Student: The target is the NADPH-dependent F420 reductase from Streptomyces: GPPPLAPLLAYGGPAPRGPPPAAPAAQAELSVLMVPYASVRGLLPPAAVQDKVLVDATNAFSGGGKPADLGGRASSELVAEWYPGARVVKSLNTMHFETLAVAGGTPRKKSKGSTAEGERLAHFTAGDDDKAKEIVAGIIADLGFAPVDTGSLHSGGILQQPGGPLFNRPLTEAQALAWISH

The starting minibinder is: SREERIQHLHQAAQMALILQELWEKIATDGKFDTPEGRAELARLHKDLMDFLAAHPDPDIKFVVFRA

Co-folded model of the target and the binder:
């Protein structure tokens, strides 16, 4: 079997300069990028995420808090270029801590009764690997949100990233499905 | 247990999102790039790192900064 797993901890300064490289998470099946987008390139050795799910929870901003100009590409497509062996899923990026704290309180308690209250807030997945998206959807459900698939890493990523129509927009599952399907 | 794992994942995700939000504010809005802001960032990093070390998940790894 594989060796024991250990947490992956990454380094980088809060300023645009990053100090030491991150330790690899070669044993983990799934890693979640909880670093600023500007720090993602070169953060991990490619072997650390080869054939593993890599959740891109980053938000691509330029200076002044504006969405980054990516020339029509999704920011997560660049992550996939920087980590070509990873199974990249864009997710967990559209709910800021303020919104999460209000909506997420004790989500599993709310679902305990099954009293027909099925209107959890949506959290989105975009990616080109359907099994990877299913894994992330399970995590979203465990966190008390409704997982909603936005499609490919390109088209779904553009919807979810800063500047996209779903970015930081609290929608119920029903509202999100209606929006995405037309 | 599974229930404990879910509770730990909720807590780690919340801590990481708060940390990322402050980092983005410091990086994009000079009003937050102060000694107090950076001290708070360092504190949030430490709290998350301590939490992750105390509650390792067998499958999920959070990739976070340390200031």
């Amino acid at each position: 079997g594989p060796p024991p797993l250990a947490p992956l901890l990454a380094y980088g300064g809060p300023a645009p300069r990053g100090p030491p490289p991150a330790a690899p998470a070669a044993q983990a099946e799934l890693s979640v990028l909880m670093v600023p987008y500007a720090s993602v390139r070169g953060l991990l050795p490619p072997a650390a995420v080869q054939d593993k799910v890599l959740v891109d929870a980053t938000n691509a901003f330029s200076g002044g808090g504006k969405p980054a100009d990516l020339g029509g590409r999704a920011s997560s497509e660049l992550v996939a270029e920087w980590y070509p062996g990873a199974r990249v899923v864009k997710s967990l990026n559209t709910m800021h801590f303020e919104t999460l704290a209000v909506a997420g309180g004790t989500p599993r308690k709310k679902s305990k009764g099954s009293t027909a209250e099925g209107e959890r807030l949506a959290h989105f997945t975009a990616g080109d690997d359907d099994k990877a998206k299913e894994i992330v959807a399970g995590i979203i459900a465990d966190l008390g949100f409704a997982p909603v698939d936005t499609g490919s890493l390109h088209s779904g990523g553009i919807l979810q990233q800063p500047g996209g129509p779903l970015f930081n927009r609290p929608l119920t599952e029903a509202q999100a499905l209606a929006w995405i399907s037309h | 247990s599974r229930e404990e794992r879910i509770q730990h994942l909720h807590q780690a995700a919340q801590m990481a999102l708060i940390l990322q939000e402050l980092w983005e504010k410091i990086a994009t809005d000079g009003k937050f790039d102060t000694p107090e802001g950076r001290a708070e960032l360092a504190r949030l990093h430490k709290d998350l790192m301590d939490f992750l070390a105390a509650h390792p998940d067998p499958d999920i790894k959070f990739v976070v900064f340390r200031a």

Tutor: Every verdict on binding comes from a prediction, as does every structure; nothing is measured.

Student: Is a gain, a loss or no change predicted from A13L in the binder?

Tutor: A gain. A13, in the binder's first helix, has no steady partner, whereas leucine reaches the target's L143. The longer nonpolar side chain probably fills space that alanine leaves empty. This mutant becomes the reference, the best design so far, on which the next is built and against which it is judged.

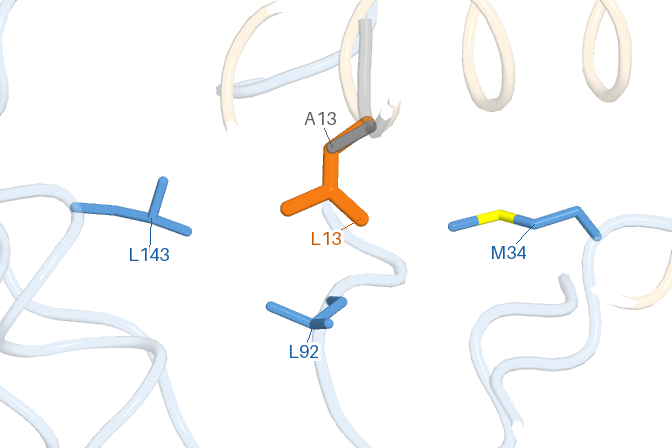
A13L is shown with the old side chain in gray, the new one in orange, and target residues M34, L92 and L143 in blue. Throughout, dashed lines are the polar contacts of just the one model drawn; the text follows the consensus of the predictions, so the two can differ.

Student: Is predicted binding enhanced by R66F?

Tutor: No, it is essentially unaltered. This loop position trades contact with the target's A6 for its neighbor L5, while contacts elsewhere both form and break. The reference keeps arginine.

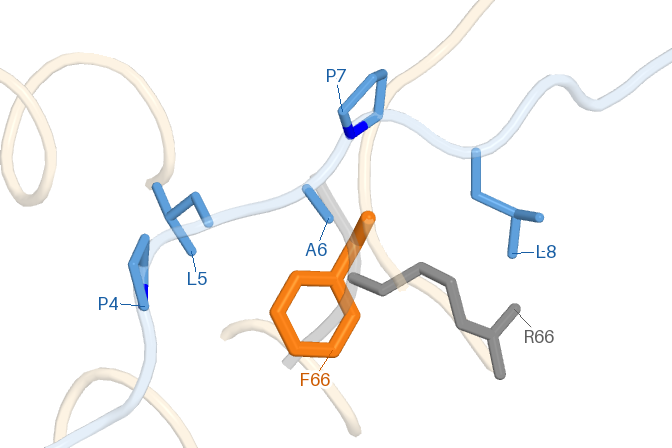
R66F is shown beside target residues P4 through L8.

Student: In the model, does A67M tighten or loosen the complex?

Tutor: Neither. The binder's terminal alanine has no lasting contact, and methionine only grazes the target's L5, probably burying too little surface to matter. Alanine stays.

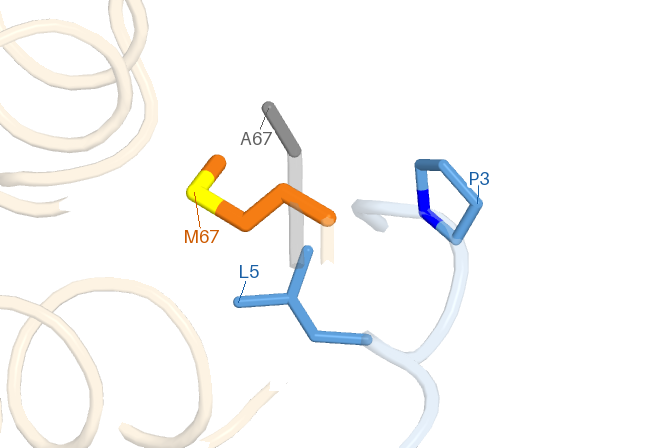
A67M appears with the target's P3 and L5.

Student: What is predicted for E24L: gain, loss or no change?

Tutor: No real change. E24, in the first helix, rests against the target's P36 and F61 and hydrogen-bonds to the backbone of its Y37. Leucine cannot make that bond and only brushes F61. The contacts don't explain why this costs so little. The replacement is dropped.

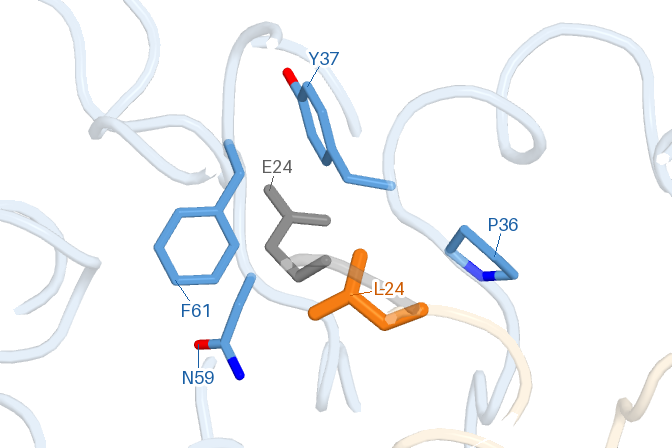
E24L is shown with target residues P36, Y37, N59 and F61.

Student: Is V63I expected to enhance binding?

Tutor: No, it comes out about the same. Either residue pairs the binder's strand with the target's V32 and M34 through backbone hydrogen bonds. Valine's contacts include the target's V32, L33, L43 and L44; isoleucine retains L33 and L44. Both are branched, nonpolar and suited to strands, which may explain the tie. Valine stays.

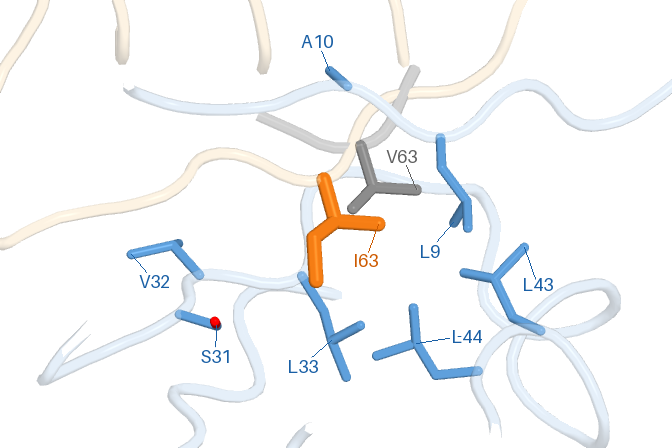
V63I appears among target residues including V32, L33, L43 and L44.

Student: Does Q14V tighten or loosen the modelled complex?

Tutor: It tightens it. Q14, in the first helix, only skims the target's F97 and L100, while valine settles against L100 and A101. A compact nonpolar group seems to suit this patch better than a flexible amide. The binder's H10 and L13 also move their packing from the target's L143 toward this patch. Q14V joins the reference.

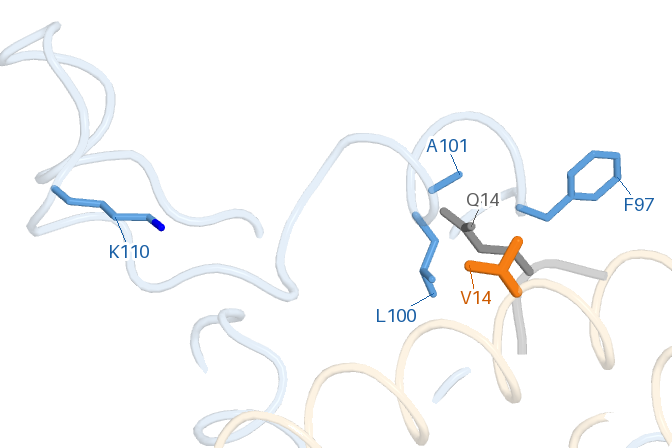
Q14V is shown with target residues F97, L100, A101 and K110.

Student: Does P58L bring a computed gain, a loss or no change?

Tutor: No appreciable change. The loop proline hardly reaches the target's A28, and leucine finds no steady partner. The binder's adjacent D59 loses its backbone bonds to the target's E29 and L30, perhaps offset by new contacts elsewhere. Proline stays.

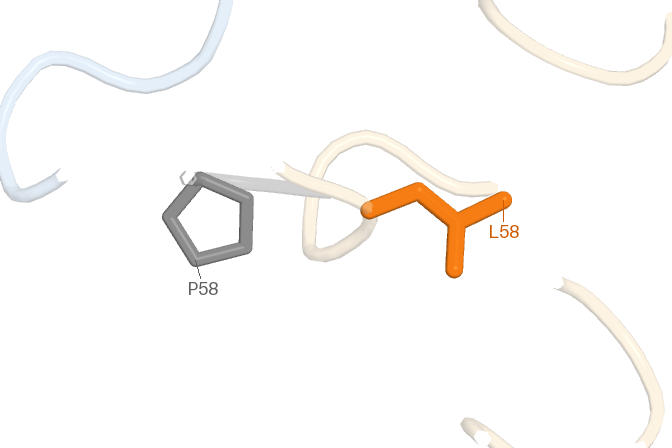
P58L is shown with the old binder laid onto the new pose and no target residue near enough to draw.

Student: Does L13S enhance predicted binding?

Tutor: No, it is greatly diminished. In the reference, L13 now nestles against the target's L92 and L100. Serine makes only glancing contact with the target's M34, L100 and L143. Together with leucine's advantage over alanine, this suggests that the site needs nonpolar bulk, which a small hydroxyl side chain cannot supply. Leucine is kept.

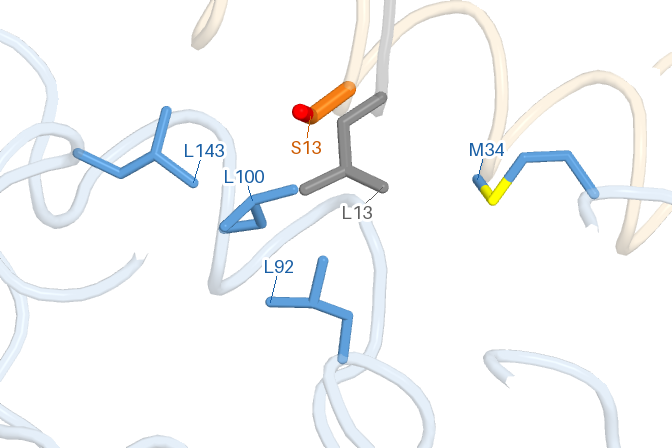
L13S appears with target residues M34, L92, L100 and L143.

Student: Is the modelled complex tighter or looser with I18R?

Tutor: Tighter. Both side chains lie against the target's F97 from the first helix, so the contacts don't settle why. Arginine's positive charge might interact favorably with the aromatic ring, and the binder's E24 gains a hydrogen bond to the backbone of the target's Y37. I18R enters the reference.

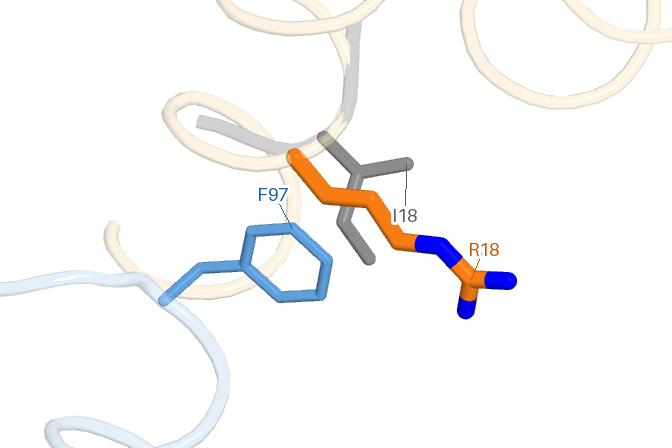
I18R is shown beside the target's F97.

Student: Gain, loss or no change in the prediction from V14W, Q20L and V63S together?

Tutor: A large loss. In the first helix, W14 touches the target's F97 and A101 where valine touched L100 and A101. Q20 lay against the target's M34 and bonded to the backbone of V35; L20 contacts V35 and P36 without that bond. In the strand, S63 keeps the backbone pairing and contact with the target's L33, but no longer packs against V32 or L44. Crowding, a lost hydrogen bond or thinner packing could each contribute, and no replacement can be singled out. None is kept.

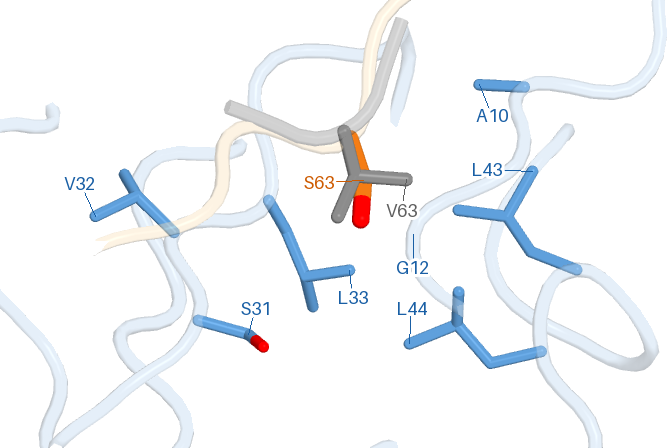
V63S appears among target residues including V32, L33, L43 and L44.

Student: Is computed binding enhanced by the mutant combining L17T, E24D and F65A?

Tutor: Yes, it is enhanced. In the first helix, position 17 moves from the target's M34 to F97 and L100, while the shorter D24 keeps the target's F61 but gives up P36 and the Y37 bond. In the tail, F65 lay against the target's V35, P36 and S39, whereas alanine makes only faint contacts. The binder also shifts, with Q20 bonding to the backbone of the target's A57 and E21 meeting the target's H96. Smaller side chains may allow a better overall fit, but the credit belongs to the set. All three go into the reference.

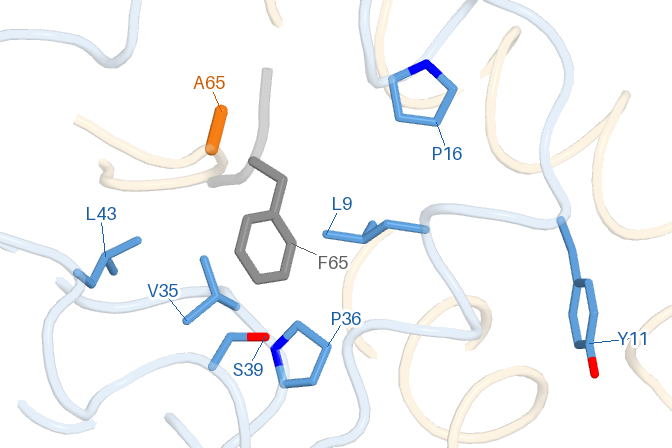
F65A is shown with target residues including V35, P36, S39 and L43.

Student: Does R38N tighten or loosen the complex in the model?

Tutor: Neither. From the second helix, arginine just brushes the target's L8 and asparagine its P4, so the position seems peripheral. Arginine stays.

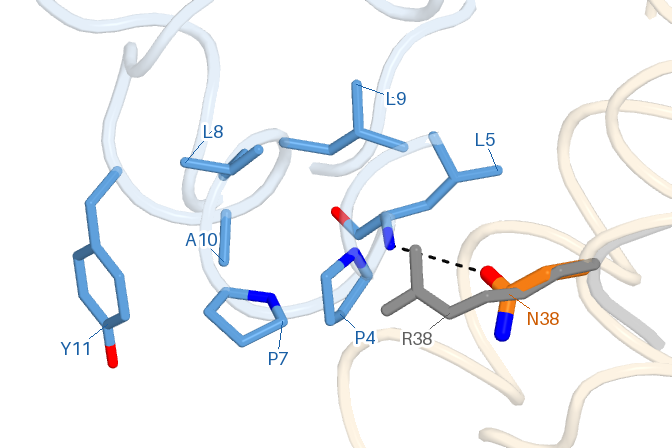
R38N appears with target residues including P4, L5 and L8.

Student: Is Q7D a predicted gain, a loss or no change?

Tutor: No change to speak of. Q7, in the first helix, touches the target's T106, and aspartate adds hydrogen bonds to that residue's side chain and backbone. Such bonds to a loop may do little more than replace bonds to water. Glutamine remains.

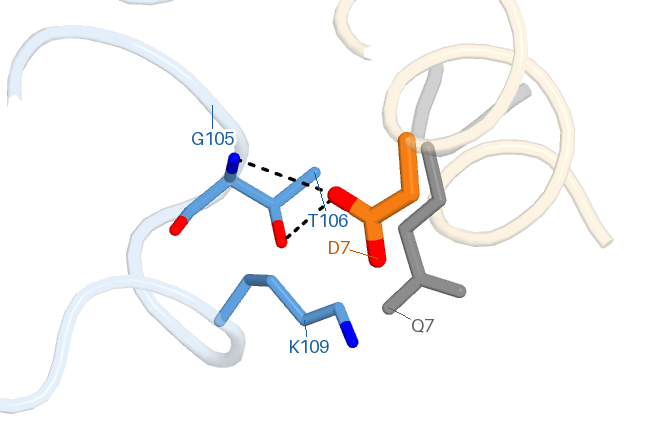
Q7D is shown with target residues G105, T106 and K109.

Student: Do L9V, H10N and A16F together enhance predicted binding?

Tutor: No, it is diminished. All sit in the first helix. V9 meets the target's L143 more fully than leucine did, and F16 extends alanine's contact with the target's M34 to V35 and A57. N10 still bonds to the target's backbone but lacks histidine's contacts with A101 and F145. The binder shifts, and its Q20 loses hold of the target's M34 and A57. Losing the histidine ring or crowding position 16 might be responsible, but the effects aren't separated. The reference stands.

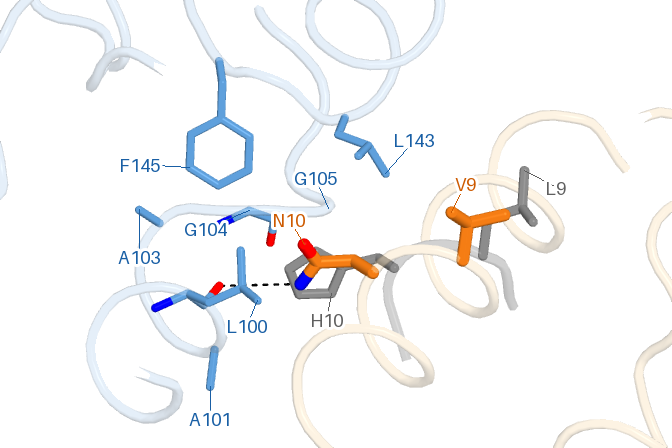
H10N and L9V appear with target residues including L100, A101, G104, L143 and F145.

Student: Does the modelled complex tighten or loosen with A27L?

Tutor: It is essentially unchanged. Late in the first helix, alanine touches the target's L8; leucine reaches L5 and P36 instead as the binder shifts. This looks like an even exchange of nonpolar contacts. Alanine stays.

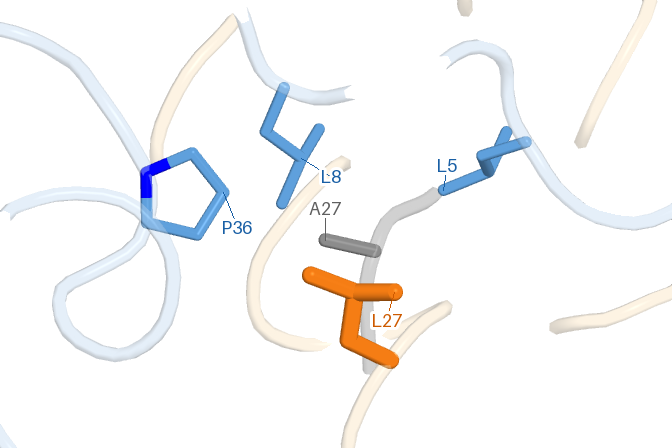
A27L is shown with target residues L5, L8 and P36.

Student: Is a gain, a loss or no change expected from K61M?

Tutor: No meaningful change. The binder shifts, and this strand residue swaps the target's P24 and A28 for Y11 and S31. Its backbone bonds to the target's L30 and V32 persist and may matter more than the side chain. Lysine is kept.

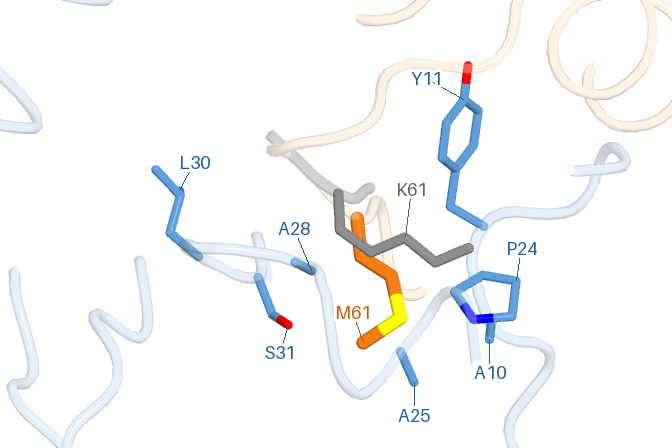
K61M appears with target residues including Y11, P24, A28, L30 and S31.

Student: Which design is best overall?

Tutor: The one carrying A13L, Q14V, L17T, I18R, E24D and F65A, predicted to bind far better than the start: SREERIQHLHQALVMATRLQELWDKIATDGKFDTPEGRAELARLHKDLMDFLAAHPDPDIKFVVARA

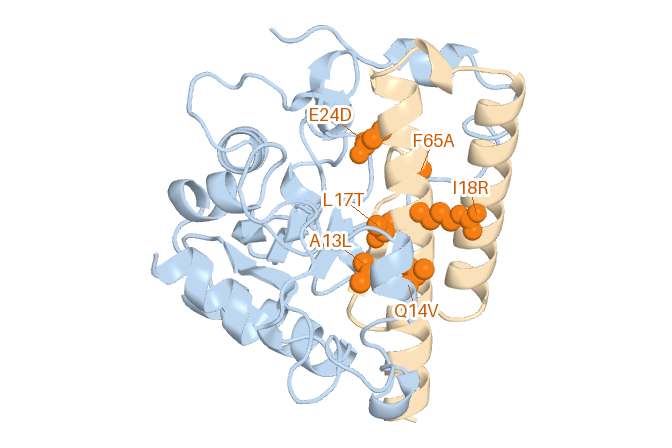
The whole final complex shows the target in pale blue and the binder in pale orange, with side chains that differ from the start as orange spheres.

Student: What does this target want from a binder?

Tutor: The predictions favor a helix laid across its nonpolar surface and a strand paired with its own. On the helix, they favor leucine at 13 against the target's L92 and L100, valine at 14 against L100 and A101, and arginine at 18 beside F97. The binder's H10 and Q20 supply hydrogen bonds to the target's backbone, though neither is varied alone. In the strand, positions 61 and 63 bond to the target's L30, V32 and M34, with valine or isoleucine serving equally at 63. Smaller residues at 17, 24 and 65 are favored as a group.

The predictions argue against a small polar residue at 13, and against the combinations V14W, Q20L and V63S, or L9V, H10N and A16F. Larger or more hydrophobic side chains at 27, 58, 66 and 67 bring no predicted benefit.